Biochemist: What catches my eye on this target, a phage protein from unclassified Moorena, is a phenylalanine in a loop, with β-strands on either side. Here are the two chains, starting with the target.
Target sequence: MDKITQEYIDKILDDSDVEYFEAFGKTVVAVYRLRKNGHVLVGVGACVSPANFDLEIGKKVAREDVSNQLWAREGYLLQEKLKGE
Starting binder, a 92-residue minibinder: SLEEEQKEEFEEVKEELLERLQEEIDELDPGDPAAKALREIRKQIKDIEDVDEMLIFLARSFGGAKEEKVGEVVLDLLKQVQALYLKQMAAQ

Modelled complex:
């Protein structure tokens, strides 16, 4: 692999166990446990207005937060691998 | 040993959580429902000996929070414990 793609990240997250917690009609916390390595990542999806809160949107934003965290980690690992070539 | 070091790190972080919770409790009126909820959370955290258990407990405490102050404090603690968890997993 010579670059990280969103498809690669999505597969890791899709294979993961996840639990969602919601509060106050505006915030979702997602706890992902990656099957790949057992790591736990926590994402937060917050809605600005409770009147517009949608649980599925909150889950999506929380997943995006986790996705960004995973991108940072996978990108670093790939750079180290390529430099050590 | 790595296990002894990680247990000490967890206990240190746990003490930080207990101190932060006490600070937040002290800022509230004693009869405030938020103070009561934070005291109960603080009490239960004392019995948790495992970083994985702490993560799940704090996430569940967030989802069960009835006061925004409690949810905000618990979310801060959850992020702190997650940082420790990731550090310890990387050391394995």
């Amino acid at each position: 692999m010579d670059k990280i793609t969103q498809e690669y990240i999505d597969k890791i997250l899709d294979d993961s166990d996840v639990e969602y917690f919601e509060a106050f009609g505006k915030t979702v916390v997602a706890v992902y446990r990656l099957r790949k390595n057992g790591h736990v990542l926590v994402g937060v999806g917050a809605c600005v207005s409770p009147a517009n809160f949608d649980l599925e949107i909150g889950k999506k934003v929380a997943r995006e937060d986790v996705s960004n965290q995973l991108w940072a980690r996978e990108g670093y690992l790939l750079q180290e691998k390529l430099k050590g070539e | 040993s790595l296990e002894e070091e990680q247990k000490e790190e967890f206990e240190e972080v746990k003490e930080e959580l207990l101190e932060r919770l006490q600070e937040e409790i002290d800022e509230l009126d004693p009869g405030d429902p938020a103070a009561k909820a934070l005291r109960e959370i603080r009490k239960q955290i004392k019995d948790i000996e495992d970083v994985d258990e702490m993560l799940i407990f704090l996430a569940r405490s967030f989802g069960g929070a009835k006061e925004e102050k409690v949810g905000e404090v618990v979310l801060d603690l959850l992020k702190q414990v997650q940082a420790l968890y990731l550090k310890q997993m990387a050391a394995q």

Structural biologist: That is Phe24. A ring like that offers a binder a greasy surface, while the charged residues nearby, such as Glu19 and Lys26, call for matching charge. Keep in mind that every structure and outcome we discuss is a computed prediction; nothing here has been measured. The starting binder has no reliably predicted placement on the target, so its contacts can't be read.

Biochemist: Begin with A90I, near the end of the binder's helix 4. Does it make this binder a better binder?

Structural biologist: No, it's predicted to be no different, so the reference stays as it was. Ile is larger and greasier than Ala, but neither version has a dependable placement, so the contacts can't say what residue 90 does.

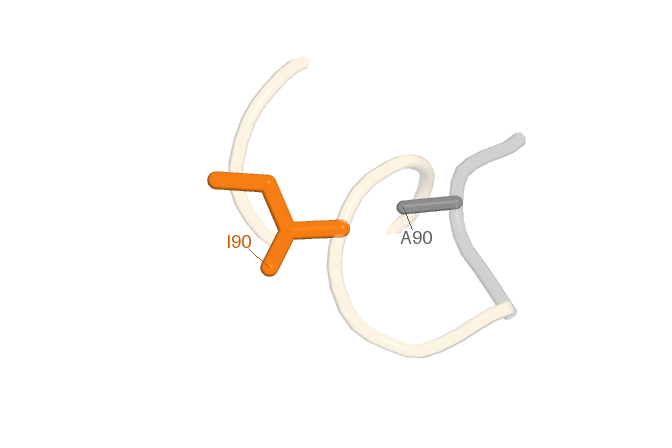
A90I in close-up, with the old side chain gray and the new one orange; target residues would be blue, but none is close enough to be drawn. Only one of the repeated predictions is pictured each time, with dashes for its possible hydrogen bonds; the description keeps to bonds found in a majority of the models.

Biochemist: Next is L55I/A59Q/L86Y, two mutations in helix 3 and one in helix 4. Could you say whether the binder is predicted to attach to the target better than before?

Structural biologist: No, it is expected to attach less well, and the reference is unchanged. Again no trustworthy contacts exist before or after, so neither the cause nor the share of each mutation can be assigned.

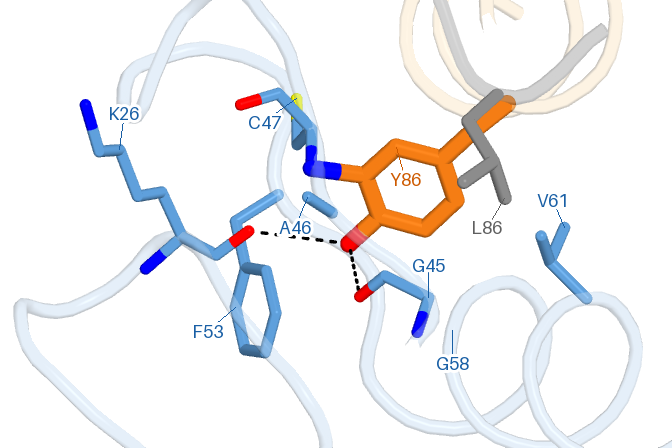
L86Y, with the old binder laid onto the new pose, near the target's Lys26, Phe53 and Val61.

Biochemist: F62E/L75Y puts an acid in helix 3 and a phenol in helix 4. Is this variant expected to bind the target worse?

Structural biologist: Yes, worse, by prediction, and the reference stays. Both mutations make greasy positions more polar, which may be unhelpful if those side chains are buried. Without a reliable placement, that remains a guess.

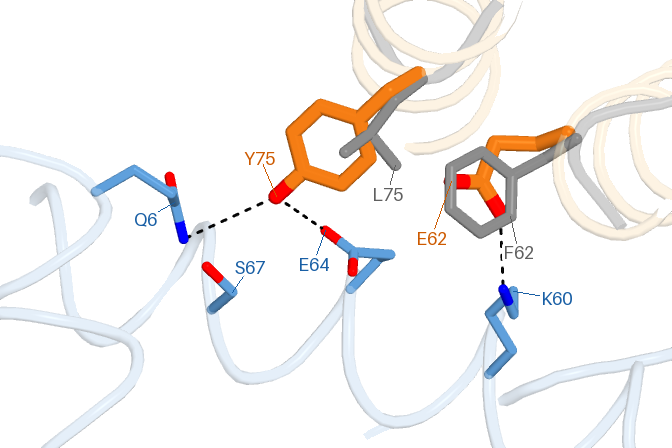
F62E and L75Y, with the old binder laid onto the new pose, near the target's Gln6, Lys60, Glu64 and Ser67.

Biochemist: Now L55M/Q82W, in helices 3 and 4. Does predicted binding rise?

Structural biologist: No, it is predicted to fall, so neither mutation is kept. Trp is far bulkier than Gln and may be hard to fit, but the modelled placement is too uncertain to confirm it.

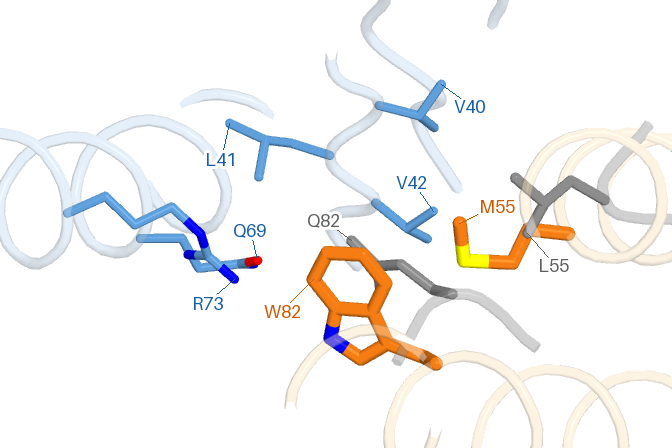
L55M and Q82W near the target's Val40, Leu41, Val42, Gln69 and Arg73.

Biochemist: D52H/Q82N removes an acid from helix 3 and shortens an amide in helix 4. Is this candidate worth synthesizing if my goal is a binder predicted to hold on more tightly?

Structural biologist: Yes, likely worth it: binding is predicted to improve, and the reference now carries both mutations. The placement also becomes readable. His52 rests against the target's Val40, and the Asn82 side chain hydrogen-bonds to the backbone of Val42. That bond may help hold helix 4 against the strand, though the two mutations came together.

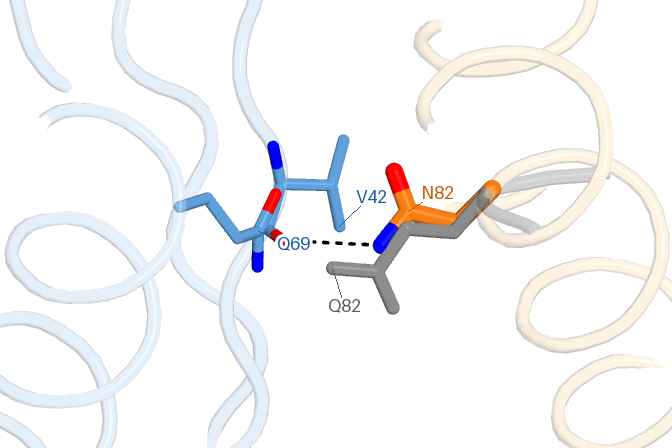
Q82N, with the old binder laid onto the new pose, near the target's Val42 and Gln69.

Biochemist: With that reference, take A90I again. Is it predicted to make a better binder?

Structural biologist: No, it's expected to be about equal, and Ala90 stays. Ala90 lightly grazes Arg73 and Tyr76; Ile90 only grazes Tyr76. A hydrogen bond from the backbone of the binder's Met89 to Arg73 also disappears, which may offset whatever the larger side chain adds.

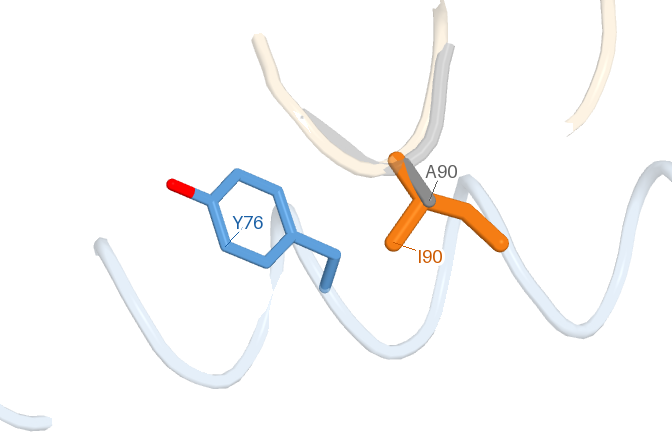
A90I beside the target's Tyr76.

Biochemist: F62E/L78Q changes a greasy residue in each of helices 3 and 4. Would the binder be expected to attach better than before?

Structural biologist: No, much less well, according to the prediction, so the reference keeps Phe62 and Leu78. Phe62 sits against Glu22, Ala23, Phe24, Thr27 and Val29, while Leu78 covers Val29 and Val42. The variant has no dependable placement. A charge and an amide probably suit these largely greasy surroundings poorly, but the two effects can't be separated.

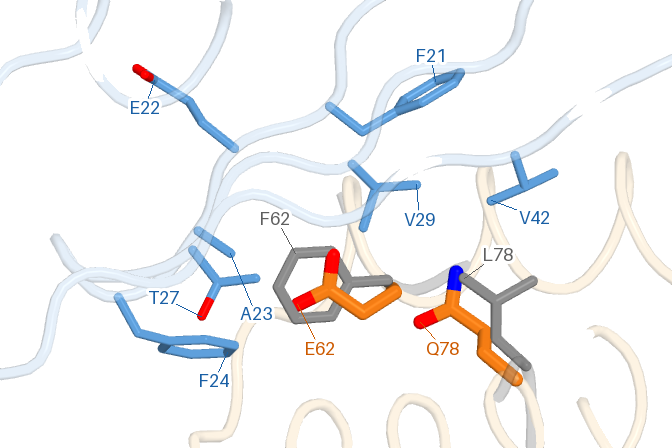
F62E and L78Q, with the variant laid onto the earlier design's pose, near the target's Phe21, Phe24, Val29 and Val42.

Biochemist: A59W/R60S/N82F covers two neighbors in helix 3 and one residue in helix 4. Is it predicted to bind worse?

Structural biologist: Yes, far worse, as modelled, and all three are dropped. In the reference, Ala59 touches Phe21, Arg60 forms a salt bridge with Glu19 and also lies against Phe21, and Asn82 bonds to the Val42 backbone. Ser has no charge to pair with Glu19, and Phe's side chain can't hydrogen-bond; either could contribute to the loss.

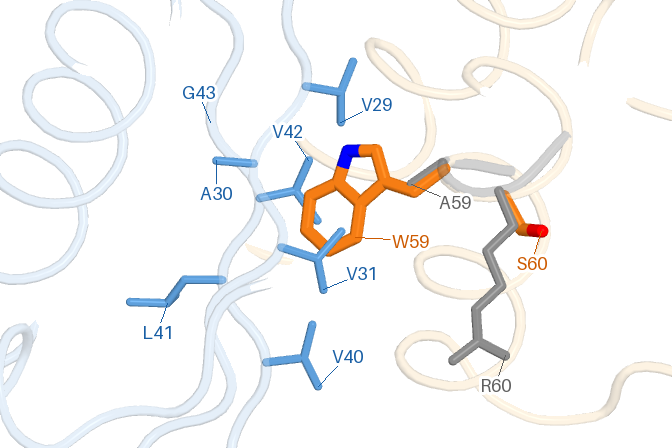
A59W and R60S, with the variant laid onto the earlier design's pose, near the target's Val29, Val31, Val40 and Val42.

Biochemist: Q6F/Y85N/L86R spans helix 1 and two adjacent positions in helix 4. Does predicted binding rise?

Structural biologist: Yes, it is predicted to rise by a large margin, and all three mutations join the reference. Yet the contacts don't explain the size of the gain. Residue 6 has no steady contact with the target either way. Tyr85 bonds to His39 and to the Val40 backbone and rests on Val40; Asn85 keeps only the backbone bond. Residue 86 lies against Gln69 as Leu or Arg.

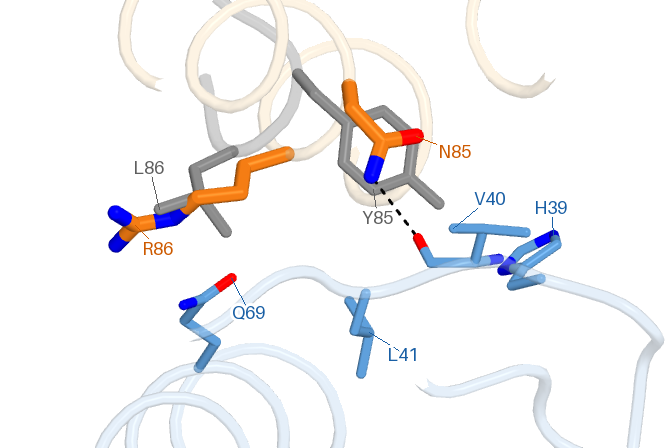
Y85N and L86R near the target's His39, Val40, Leu41 and Gln69.

Biochemist: K66M/E67D/L75Y alters two loop residues and one in helix 4. Is it worth synthesizing if I want stronger predicted binding?

Structural biologist: No, it probably binds far worse, so the reference is unchanged. Lys66 and Glu67 only skim Phe24, whereas Leu75 sits firmly on Val44. Tyr is bulkier and more polar than Leu, which may disturb that spot, but the variant's placement is unreliable and the three changes are entangled.

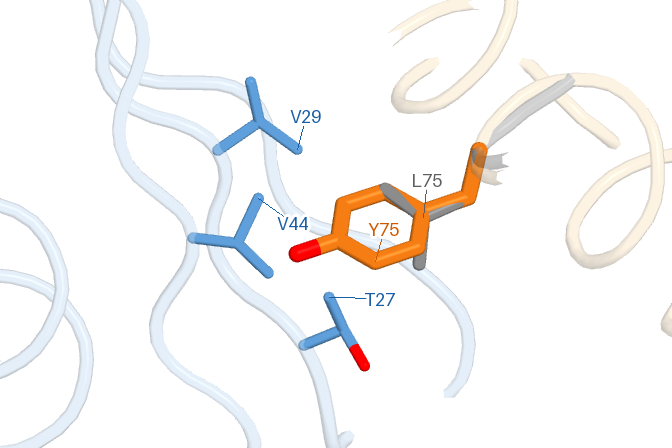
L75Y, with the variant laid onto the earlier design's pose, near the target's Thr27, Val29 and Val44.

Biochemist: Consider E67R/E68Y/N82F, with one change in the loop and two in helix 4. Is it predicted to make a better binder?

Structural biologist: No, a much worse one, by prediction, and none is kept. Glu67 grazes Phe24 and Glu68 rests against it. Asn82 now bonds to both the Val42 backbone and Gln69. Phe82 can't replace those hydrogen bonds, a plausible part of the loss, although the variant has no clear placement.

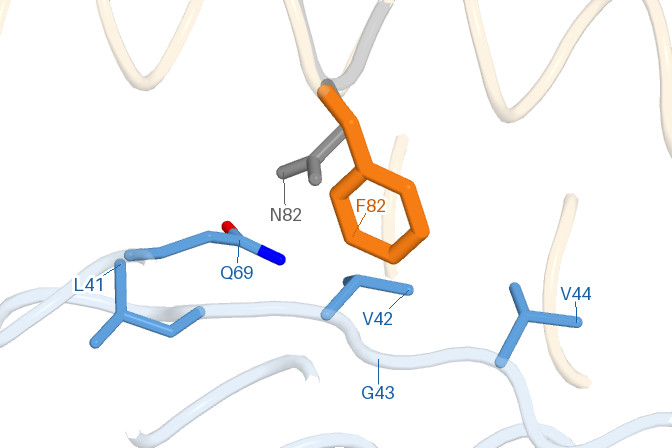
N82F, with the variant laid onto the earlier design's pose, near the target's Leu41, Val42, Val44 and Gln69.

Biochemist: A65N/N82T pairs a loop position with helix 4. Does the model have the binder attaching better than before?

Structural biologist: No, far less well, the model suggests, so Ala65 and Asn82 remain. Ala65 lies against Phe24, but Asn65 merely brushes it. Thr82 loses both hydrogen bonds and only skims Val42 and Gln69. Thr is polar but shorter than Asn, so it may not reach. New contacts from Leu55 and Ile56 to Val40 don't make up the difference.

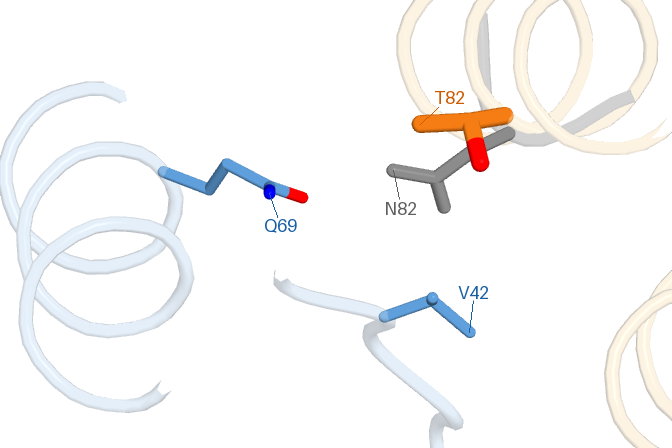
N82T near the target's Val42 and Gln69.

Biochemist: N82Q/R86L changes two helix 4 positions. Is it expected to bind worse?

Structural biologist: No, about equally, as predicted, and the reference keeps Asn82 and Arg86. Gln82 retains the bond to the Val42 backbone and rests on Val42, though it gives up the bond to Gln69. Leu86 still covers Gln69. Gln carries the same amide as Asn, which may be why the key bond survives.

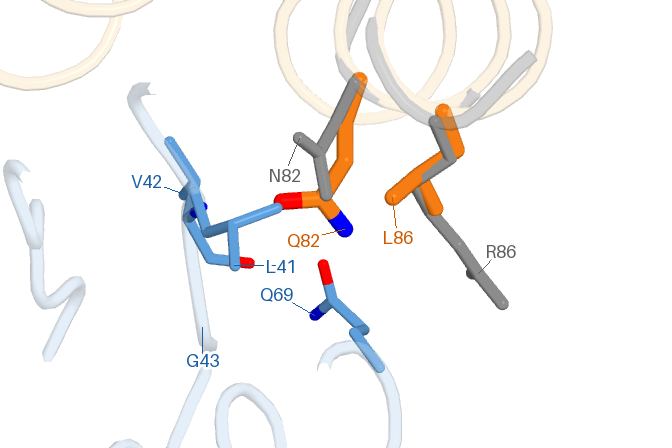
N82Q and R86L near the target's Leu41, Val42, Gly43 and Gln69.

Biochemist: F62M/N82M places Met in both helices 3 and 4. Does predicted binding rise?

Structural biologist: No, it is expected to fall sharply, so both are rejected. Phe62 spans Ala23, Phe24, Thr27 and Val29; Met62 reaches only Ala23 and Val29. Met82 gains greasy contact with Val42 and Val44 but loses both hydrogen bonds. Losing an aromatic ring beside Phe24 may matter too; the pair can't be untangled.

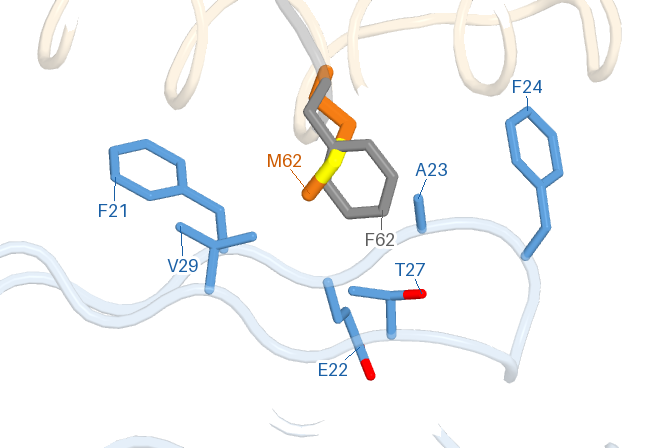
F62M near the target's Phe21, Ala23, Phe24, Thr27 and Val29.

Biochemist: A65L/K66L/G71K adds bulk in the loop and a charge in helix 4. Is it worth synthesizing, going by the predictions?

Structural biologist: No, it probably binds far worse, and the reference stands. Ala65's contact with Phe24 and Lys66's light touch on the same ring both vanish. Lys71 does gain contact with Ala23 and Phe24, and Phe62 now meets Phe21 and Glu22. Leu65 may simply be too large for Ala65's place.

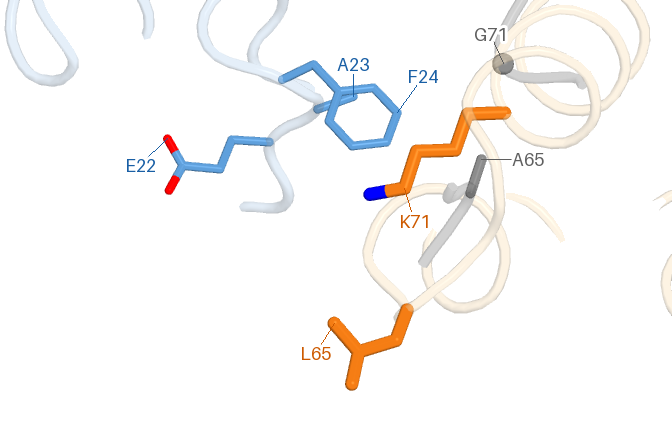
A65L and G71K near the target's Glu22, Ala23 and Phe24.

Biochemist: H52L/A59F/A90L makes two changes in helix 3 and one in helix 4. Is it predicted to make a better binder?

Structural biologist: No, a far worse one, in the prediction, so all three are discarded. His52 rests on His39 and Val40, Ala59 on Phe21, and Ala90's backbone hydrogen-bonds to Arg73. The variant has no reliable placement. Phe is much larger than Ala and may crowd position 59, but any of the three could be responsible.

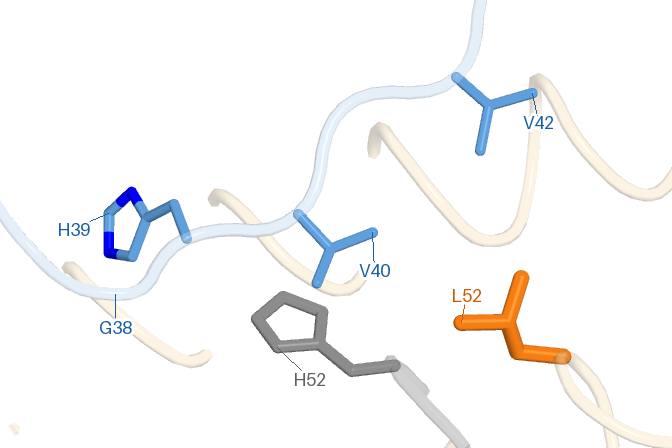
H52L, with the variant laid onto the earlier design's pose, near the target's Gly38, His39, Val40 and Val42.

Biochemist: L55V/E68Y/K79W has one change in helix 3 and two in helix 4. Is the binder predicted to attach better than before?

Structural biologist: No, less well, by prediction, and the reference is unchanged. Trp79 gains contact with Val42 and Val44, and Tyr68 still meets Phe24. But the shorter Val55 only grazes Val40 and Val42, Leu78 leaves Val42, Met89 leaves Arg73, and Asn82 trades its bond to the Val42 backbone for plain contact. The added aromatic surface apparently doesn't repay those losses.

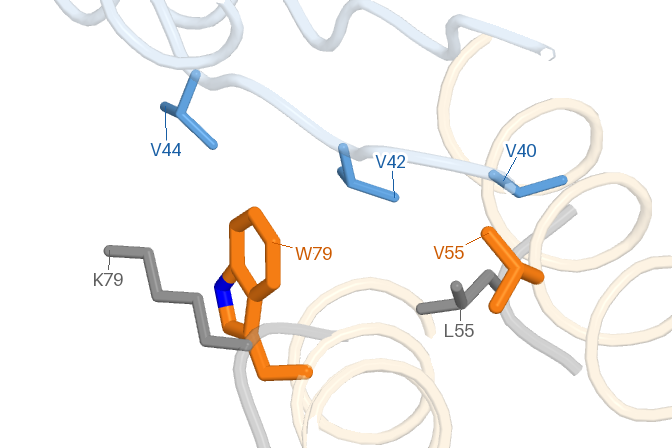
L55V and K79W near the target's Val40, Val42 and Val44.

Biochemist: Now A90I alone, on the current reference. Is it predicted to bind worse?

Structural biologist: No, better, by prediction, and Ile90 joins the reference. Ala90's backbone bond to Arg73 gives way to side-chain contact with Tyr76, and Asn82 also settles against Val42. Ile's extra greasy surface probably suits the Tyr76 ring. The same mutation made no difference on the two earlier references, so its value seems to depend on the rest of the binder.

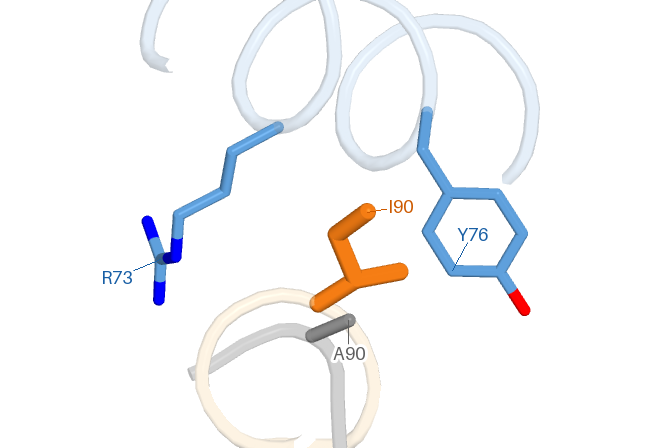
A90I near the target's Arg73 and Tyr76.

Biochemist: And I90L, at the same position. Does predicted binding rise?

Structural biologist: No, it is predicted to stay flat, so Ile90 remains. Leu90 shifts its contact from Tyr76 to Arg73. The two side chains are similarly greasy and the same size, which may explain the similar result.

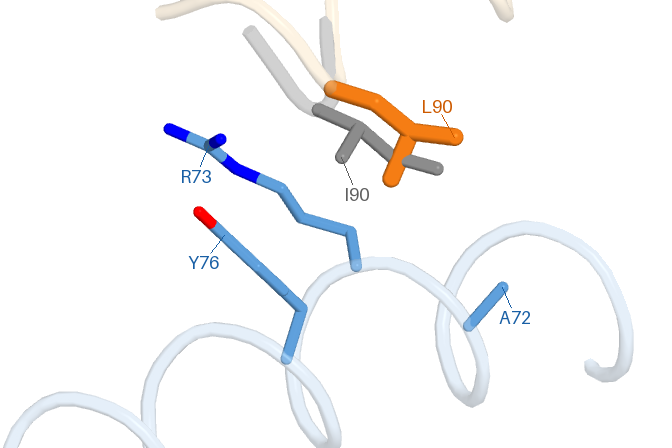
I90L near the target's Ala72, Arg73 and Tyr76.

Biochemist: So where does that leave the best design?

Structural biologist: It is the reference with Ile90, carrying Q6F/D52H/Q82N/Y85N/L86R/A90I relative to the start. It is predicted to bind far better than the starting binder, with a confident interface.
Final binder: SLEEEFKEEFEEVKEELLERLQEEIDELDPGDPAAKALREIRKQIKDIEDVHEMLIFLARSFGGAKEEKVGEVVLDLLKQVNALNRKQMIAQ

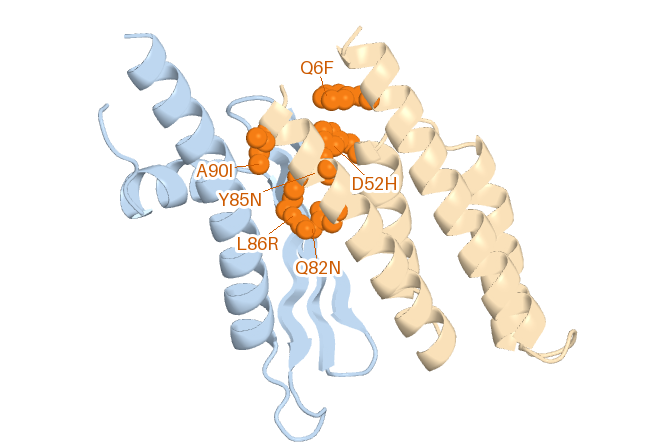
The whole final complex, with the target pale blue, the binder pale orange, and the side chains that differ from the start shown as orange spheres.

Biochemist: What does this target want from a binder?

Structural biologist: The predictions favor a greasy core from helices 3 and 4. Phe62 covers Ala23, Phe24, Thr27 and Val29, while Leu55, Leu75 and Leu78 cover Val29, Val42 and Val44. Every replacement tried at these four positions came in a losing combination, so keeping them is sensible, not proven.

At 82, they favor an amide that bonds to the Val42 backbone. Asn does this and Gln appears tolerated; Phe, Thr and Met all appeared in losing combinations. Asn85 makes a similar bond to Val40.

Small residues look best at 59 and 65, beside Phe21 and Phe24, since every larger side chain tried there was in a losing set. Charge belongs at the rim: Arg60 pairs with Glu19, and Glu68 with Lys26. His52 sits well on His39 and Val40. Position 86 is more forgiving, as Arg and Leu both cover Gln69.

At 90, Ile or Leu is predicted to serve about equally in the final setting, and the gain from Ala to Ile is the clearest lesson because it was tried alone. What the predictions advise against, then, is charge in the greasy core, bulk at 59 and 65, and side chains at 82 that can't hold the Val42 backbone.